# Refining a minibinder against a Phaeodactylibacter protein

The target is a gluconate 2-dehydrogenase subunit 3 family protein from Phaeodactylibacter. Its binding site is a mostly helical surface bordered by loops.

Target sequence: MIKSIESLPPEKQKVLYDAIPYITLLVAGADGIIEDAELERGEKIAHIRTFHFHAEWQEYYKKVDERLHERLLELIRALPRTAPERQEAISKELSKLNDILPLLDPKHAKHFYDGLLSFARYVAKASGGIIGWMSIGPKEAKVVDLPMIEPVD

The starting design, an 88-residue minibinder: NEGNVEGLSEEEKYELENKKFEALVEIFALALAIVKRLKEEGSEEGLKRAKETDELYDKFEKIVEANPNIKLSEIKKVVKLFEKLAKQ

Here is the predicted structure of the unmutated complex.
């Protein structure tokens, strides 16, 4: 898997690695304010995936995890402060995956896409308490299906 | 039958790994919710218990990292442990 990514031009590699921080911010900031607890959830999920996830993807998440905290802070400073403008800017960047995922092996592209959906869902679930961790708030619900990314079947 | 990986198709192995991951994330989500509640109570005992909960989660995470073949049933036992802690 990692060799397939490394064969792509650098700008496409960057889009693939930036998918995780962008999705983190998309979901965490859906209600307006980006809270440290929501960033921590994205960072933890990405970190767990470095050692307990599908073997073909662990190296991808290790590279993401190396600088994830720093990358999130960079993006927060660069992105618009209002939730609608931020969502639009993130959606534009994530939609670039539509030109990249078809270049990957179809099985890997499907697993990557499914992994992004599950990542977004787990970041979104954290605000609802013990039982509510399985529920997603209405503002997060608008973005967790990642509508800017074409489904990979 | 999670213990018999050799009998599973590639897709069945993939789904088993997804289920293990989902259970691990559930444990993290429970730990975070417990810690948040205890910190919002704000008492000295609550803050101490929040730290202990964080440490318990970190210890389990290290066990899973060291044991890549951990069974789903074992992870689910820890889910139930944190569910009980959440109700205290």
């Amino acid at each position: 898997m990692i060799k397939s990514i490394e064969s792509l031009p650098p700008e496409k590699q960057k889009v693939l690695y930036d998918a995780i921080p962008y999705i983190t911010l998309l979901v965490a900031g859906a209600d307006g304010i980006i809270e440290d607890a929501e960033l921590e959830r994205g960072e933890k999920i990405a970190h767990i995936r470095t050692f307990h996830f599908h073997a073909e993807w662990q190296e991808y998440y290790k590279k993401v995890d190396e600088r994830l905290h720093e990358r999130l802070l960079e993006l927060i400073r660069a992105l618009p402060r209002t939730a609608p403008e931020r969502q639009e800017a993130i959606s534009k960047e994530l939609s670039k995956l539509n030109d990249i995922l078809p270049l990957l092996d179809p099985k890997h592209a499907k697993h990557f896409y499914d992994g992004l959906l599950s990542f977004a869902r787990y970041v979104a679930k954290a605000s609802g308490g013990i039982i509510g961790w399985m529920s997603i708030g209405p503002k997060e619900a608008k973005v967790v299906d990642l509508p800017m990314i074409e489904p990979v079947d | 039958n999670e213990g018999n990986v050799e009998g599973l198709s590639e897709e069945e192995k993939y789904e088993l790994e997804n289920k293990k991951f989902e259970a691990l994330v559930e444990i993290f989500a429970l730990a975070l919710a417990i810690v948040k509640r205890l910190k919002e109570e704000g008492s000295e005992e609550g803050l101490k218990r929040a730290k202990e909960t964080d440490e318990l989660y970190d210890k389990f995470e290290k066990i899973v990292e060291a044991n890549p073949n951990i069974k789903l049933s074992e992870i689910k036992k820890v889910v139930k442990l944190f569910e009980k802690l959440a109700k205290q």

One helical stretch of the target presents Glu40, Arg41, Lys44, Ile45, Ile48, Arg49 and Phe51, then leads into a loop bearing His52, Phe53 and His54. Another supplies His111, Asp114 and Tyr122. The binder's first helix lies across this site, while its second meets the target around Lys44, Phe51 and His52.

All structures and binding outcomes here come from computation, not from experiments. Each variant is built on the running best and compared with it, and its edits are carried forward only if it comes out ahead.

## Around target Glu40, Lys44 and Ile48

Phe28→Gln, in the binder's first helix, comes out behind the starting design in the prediction. The phenylalanine rests against target Arg41 and Lys44, whereas the glutamine cannot be placed with confidence. Arginine and lysine have long hydrocarbon stems beneath their charged tips, and a broad ring probably covers these better than a flexible amide does.

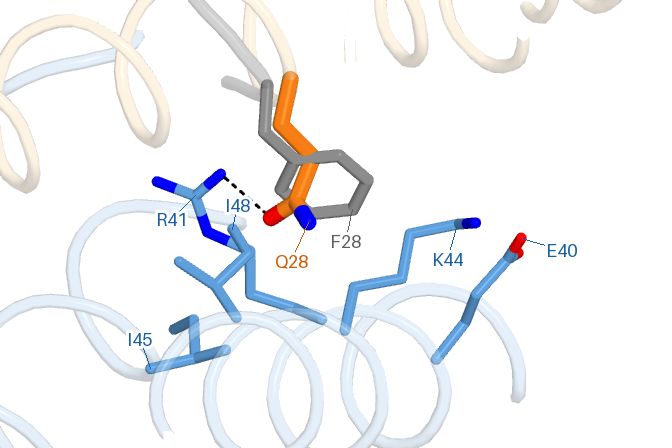
Phe28→Gln near target Glu40, Arg41, Lys44, Ile45 and Ile48, with the old side chain gray, the new one orange and target residues blue. Here and below, any dashes link polar atoms that lie close in one sampled model; only those that persist from model to model count as bonds in the text.

Leu32→Arg, a turn further along, comes out ahead in the prediction and becomes the running best. The leucine leans on target Arg41, but the arginine forms a salt bridge with Glu40, which binder Phe28 now touches too. Pairing opposite charges seems to suit this spot better than nonpolar contact alone.

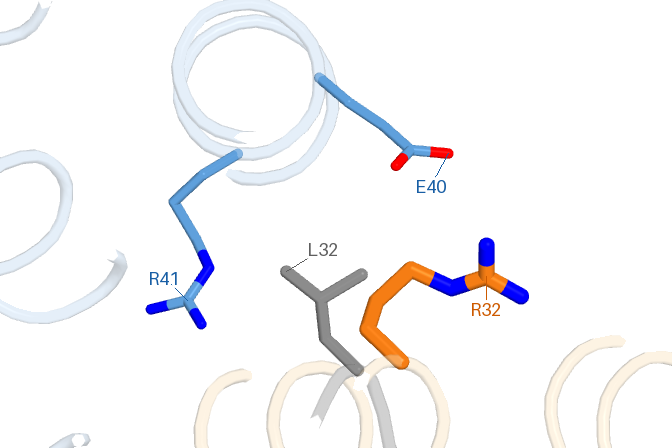
Leu32→Arg beside target Glu40 and Arg41.

In the second helix, Tyr57→Ile falls far behind in the prediction. The tyrosine only grazes target Lys44 and Ile48, and the isoleucine has no lasting contact with the target. Binder Phe28 also shifts, leaving target Glu40 and meeting Ile48. So large a penalty for so light a contact suggests that the tyrosine helps position its neighbours.

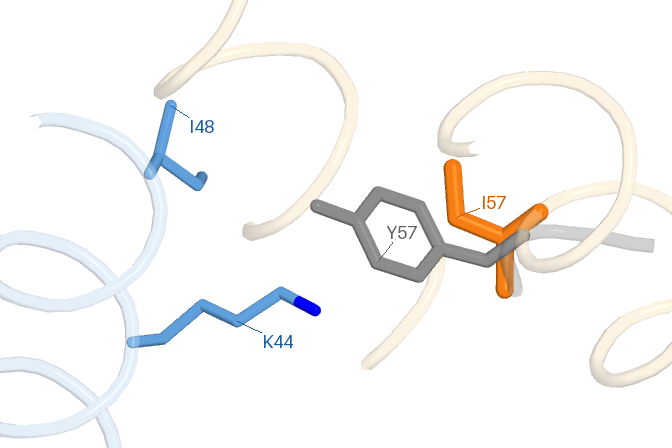
Tyr57→Ile with target Lys44 and Ile48.

Back in the first helix, Leu24→Gly comes out far behind in the prediction. The leucine sits against target Ile48, while glycine only skims Ile48 and His52. Binder Lys20 trades its packing against target His52 for a backbone hydrogen bond, and binder Phe28 loses target Glu40. Removing the side chain probably leaves a hollow, and glycine also tends to loosen helices.

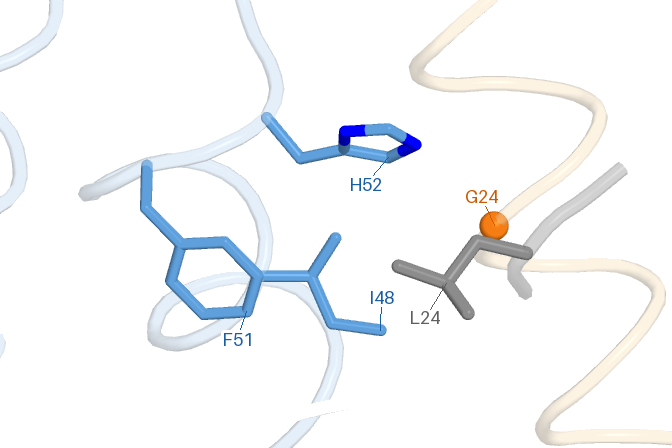
Leu24→Gly facing target Ile48, Phe51 and His52.

The prediction puts Phe28→Trp level with the running best, so phenylalanine stays. Tryptophan keeps the contacts with target Glu40 and Lys44 and extends to Arg41. There appears to be room for a larger aromatic ring, but no clear reward for it.

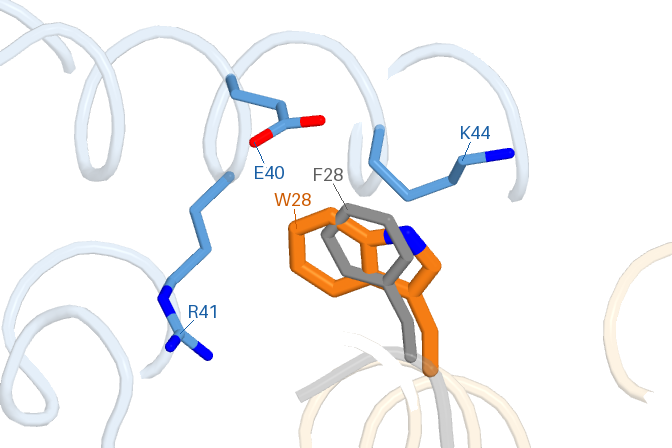
Phe28→Trp against target Glu40, Arg41 and Lys44.

With Arg32→Met, the design drops behind in the prediction. Methionine lies against target Ala37 and Arg41 but cannot form the salt bridge to Glu40. Both leucine and methionine trail arginine here, which suggests that charge matters more than simply having a long side chain.

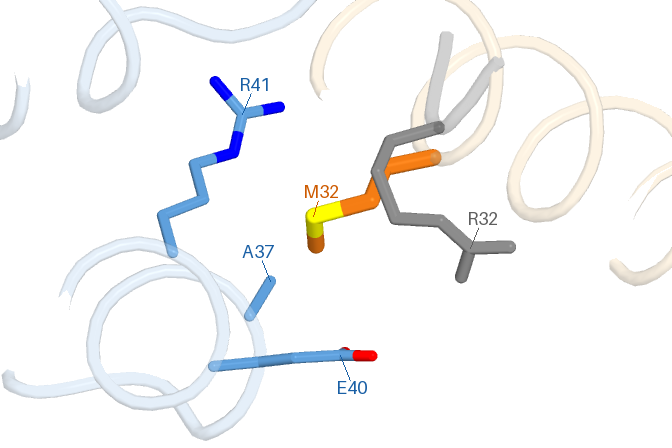
Arg32→Met near target Ala37, Glu40 and Arg41.

## From target Arg41 to the His52 loop

Ala29→Phe + Val64→Ala, an edit in each of the two helices, comes out ahead in the prediction, and both edits join the running best. Where the alanine at 29 only brushes target Arg41, phenylalanine settles against Arg41 and Tyr122. At binder position 64, packing against target His52 gives way to a backbone hydrogen bond with it. Binder Glu17 and Ile70 also reach that target loop, although binder Glu22 and Glu61 lose some packing. The ring may fill spare room while the alanine lets the loop approach, but neither edit can be credited alone.

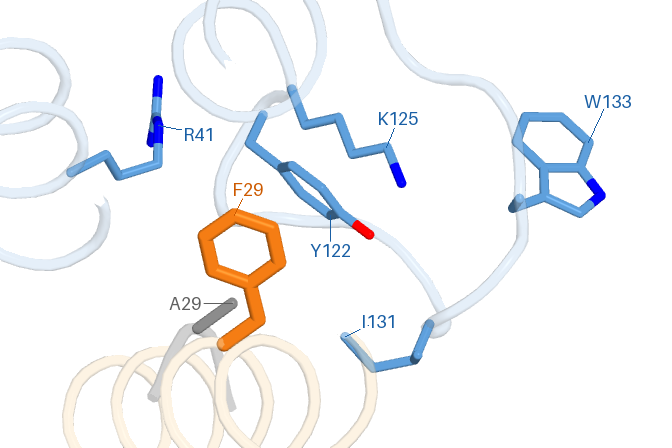
Ala29→Phe among target Arg41, Tyr122, Lys125, Ile131 and Trp133.

Phe28→His lands behind in the prediction. Phenylalanine now spans target Glu40, Arg41 and Lys44, and histidine retains only Lys44. Taken with glutamine and tryptophan, this points to a need for a large, mostly nonpolar face, which a small polar ring does not offer.

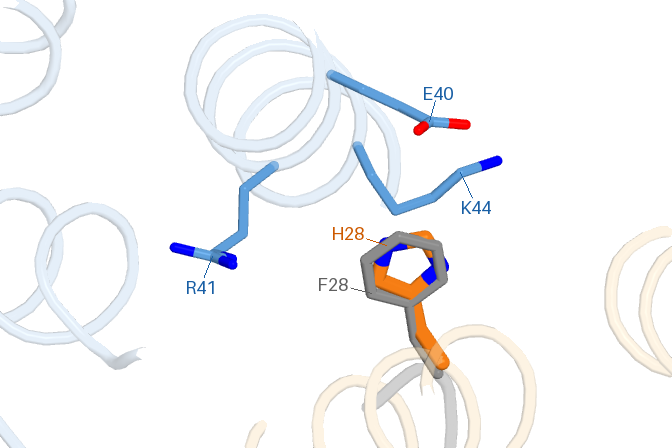
Phe28→His alongside target Glu40, Arg41 and Lys44.

## The rim: target Trp133, His111 and Phe51

Glu26→Lys, in the first helix, comes out level in the prediction and is not kept. Neither side chain holds a steady contact with the target, which may be why reversing the charge matters so little.

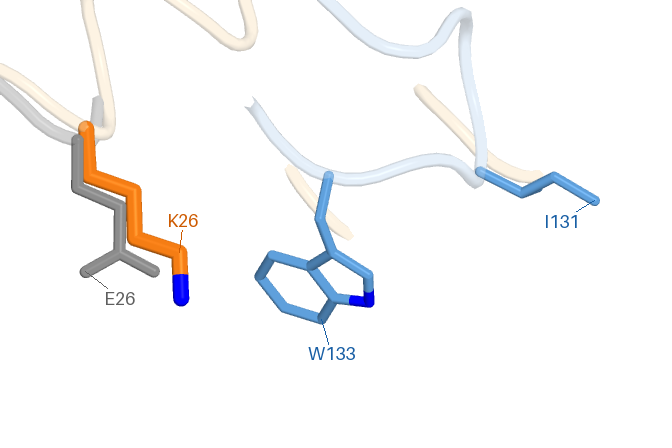
Glu26→Lys near target Ile131 and Trp133.

Near the start of that helix, Glu11→His also ties with the running best in the prediction, leaving glutamate in place. Its hydrogen bond to target His111 disappears in the variant and the histidine finds no stable partner, while binder Phe29 picks up target Met134. The bond may be worth little, as is common where water can take over.

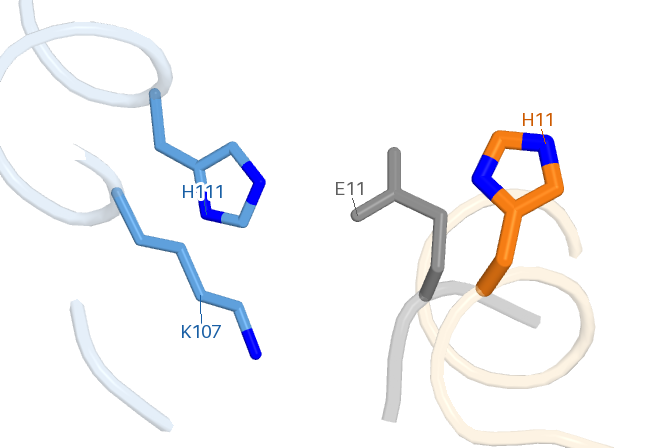
Glu11→His with target Lys107 and His111.

Arg32→His + Ala64→Leu comes out far behind in the prediction. Histidine, shorter than arginine and usually neutral, gives up the salt bridge to target Glu40 and merely brushes Ser127. Leucine loses the backbone hydrogen bond to target His52 and makes only glancing contact with it and Phe51. Binder Glu17 meanwhile moves from target His52 and Phe53 to His54. Lost charge pairing and extra bulk beside the loop could both contribute, but their shares cannot be separated.

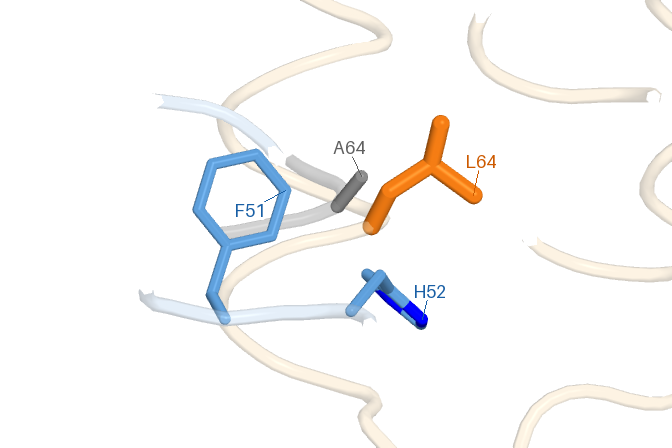
Ala64→Leu beside target Phe51 and His52.

The prediction places Glu26→Phe behind the running best. Unlike the unengaged glutamate, the ring reaches target Trp133, but binder Glu17 loses its hydrogen bond to target His52 and its contact with Phe53. An attractive local contact may come at the expense of the fit further along the helix.

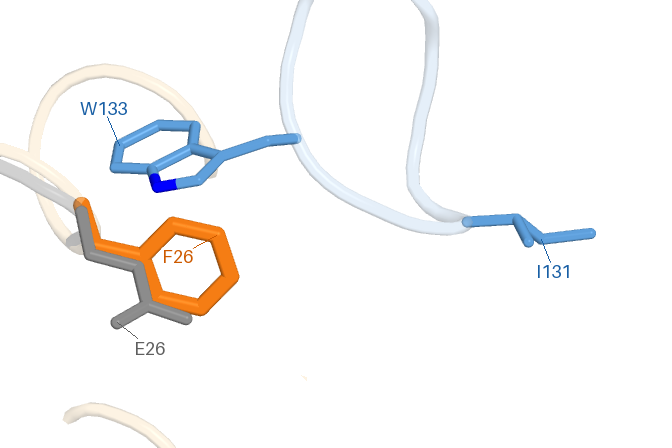
Glu26→Phe near target Ile131 and Trp133.

Tyr14→Phe, early in the first helix, finishes level in the prediction, and tyrosine is retained. Either ring rests on target His54 and His111, so in this setting the aromatic surface seems to matter more than the hydroxyl.

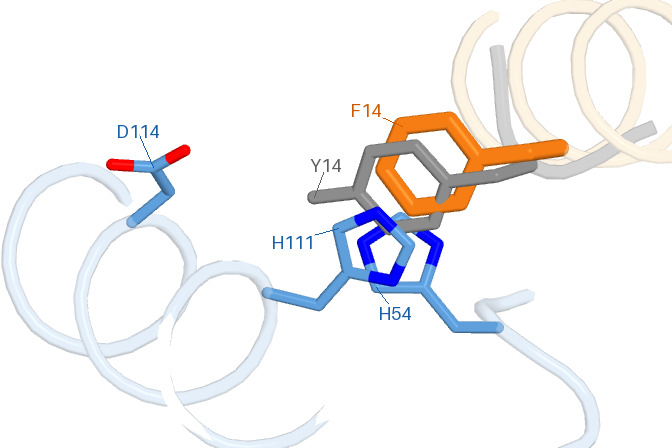
Tyr14→Phe with target His54, His111 and Asp114.

## The middle of the site and its flanks

Phe21→Asp comes out ahead in the prediction and becomes the running best. From the middle of the first helix, the phenylalanine touches target Ile45, Ile48, Arg49, Phe53 and Tyr122. The much smaller aspartate keeps Phe53 and forms a salt bridge with Arg49. Binder Tyr14 and Asn18 gain hydrogen bonds to target Asp114 and His54 respectively, and binder Val25 meets target Ile45, though the backbone bond from binder Ala64 is lost. The patch looks hydrophobic, yet giving its arginine a partner of opposite charge apparently outweighs the lost packing.

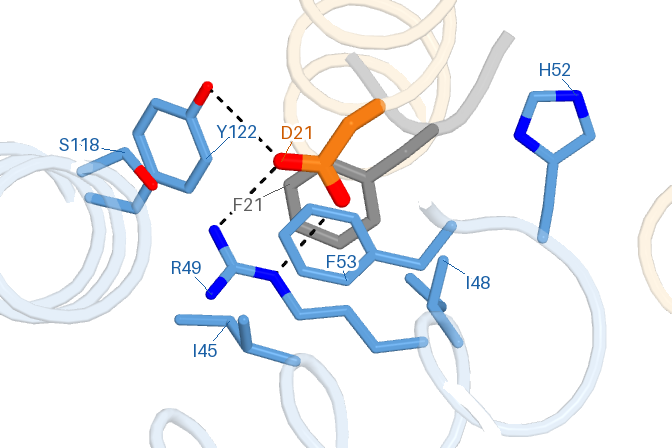
Phe21→Asp among target Ile45, Ile48, Arg49, Phe53 and Tyr122.

Leu24→Pro + Ala64→Gly ends up far behind in the prediction. Proline keeps the leucine's contact with target His52 but loses Ile48, while glycine, like the alanine before it, hardly meets the target. The salt bridge from binder Asp21 to target Arg49 also breaks. Both new residues tend to destabilize helices, so backbone disruption is plausible, though neither edit can be blamed alone.

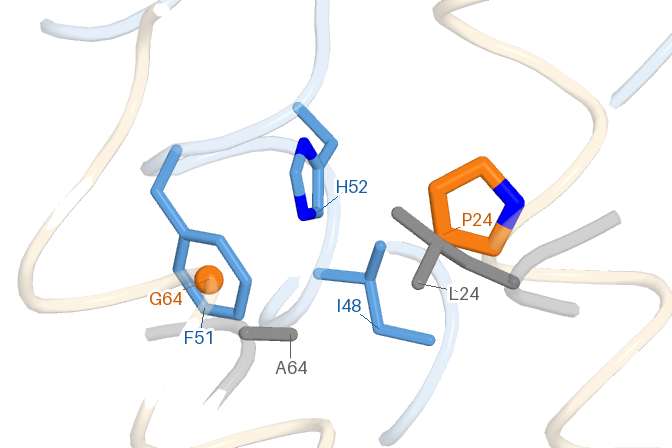
Leu24→Pro + Ala64→Gly facing target Ile48, Phe51 and His52.

Tried on the current running best, Glu26→Lys again comes out level in the prediction and is set aside. This time the lysine reaches target Trp133, where the glutamate has no regular partner, and binder Arg32 loses its salt bridge to target Glu40. The changes may offset each other, but the contacts do not settle this.

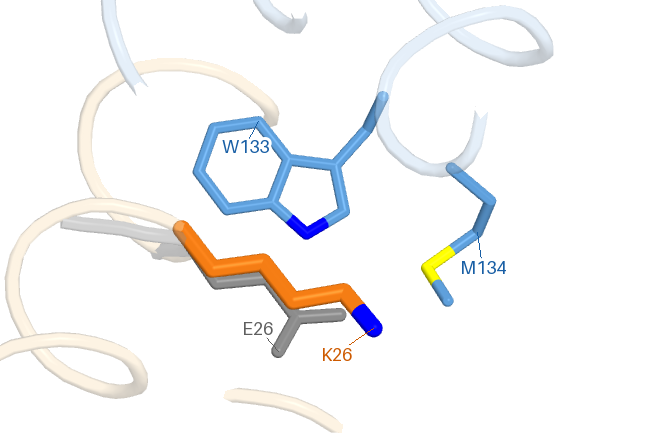
Glu26→Lys with target Trp133 and Met134.

Val25→Leu + Ala33→Ile, both in the first helix, comes out behind in the prediction. Leucine adds target Ile48 to the valine's contacts with Ile45 and Tyr122. Isoleucine loses the alanine's fit against target Gly129 and only skims Ser127 and Met134. Added bulk at either position may keep the helix from seating as closely.

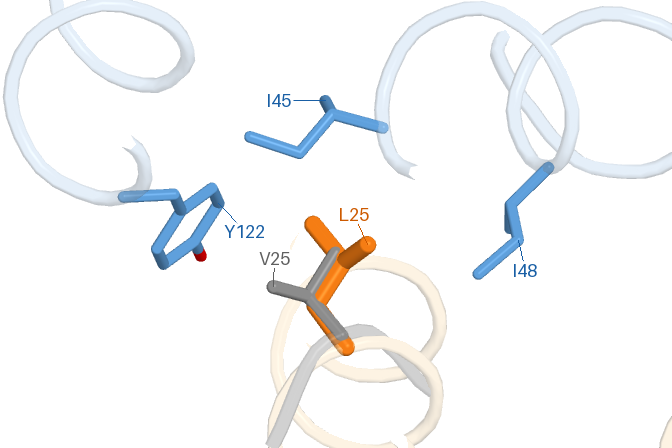
Val25→Leu among target Ile45, Ile48 and Tyr122.

## The whole interface

The best design overall carries Phe21→Asp + Ala29→Phe + Leu32→Arg + Val64→Ala. It comes out far ahead of the starting design in the prediction, and its interface is modelled with confidence.

Final sequence: NEGNVEGLSEEEKYELENKKDEALVEIFFLARAIVKRLKEEGSEEGLKRAKETDELYDKFEKIAEANPNIKLSEIKKVVKLFEKLAKQ

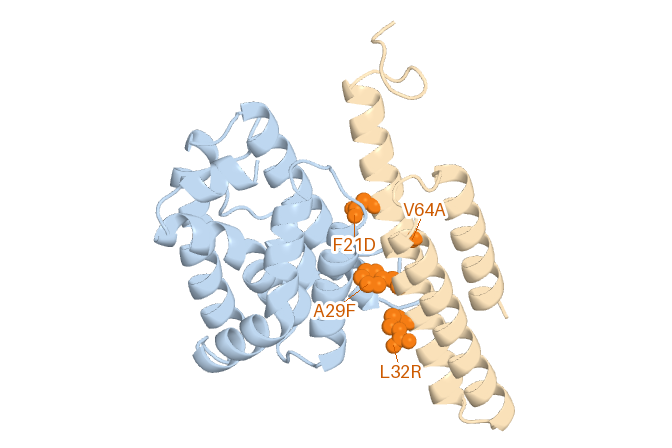
The final complex, with the target pale blue, the binder pale orange and the side chains that differ from the start as orange spheres.

The predictions favor a first helix with a nonpolar middle flanked by complementary charges: an acid at binder position 21 for target Arg49, and arginine at 32 for target Glu40. Between them, the favored design has leucine at 24 against target Ile48 and His52, and valine at 25 against Ile45 and Tyr122. A large aromatic side chain at 28 covers target Glu40 and Lys44. Phenylalanine at 29 spans target Arg41 and Tyr122, and is favored together with alanine at 64.

Around this core, binder Tyr14, Glu17 and Asn18 meet target His54, with phenylalanine serving about as well at 14. In the second helix, binder Glu61 pairs with target Lys44 and joins binder Glu65 against target Phe51. Binder Tyr57 appears worth keeping despite its slight direct contact.

The predictions argue against glycine or proline at binder position 24, smaller polar residues at 28, uncharged residues at 32, phenylalanine at 26, and enlarging 25 and 33 together, although proline is tested only alongside another edit. They tolerate histidine at 11 and lysine at 26. For predicted binding to this target, matched charges and a well-seated helix appear to count for more than extra contact alone.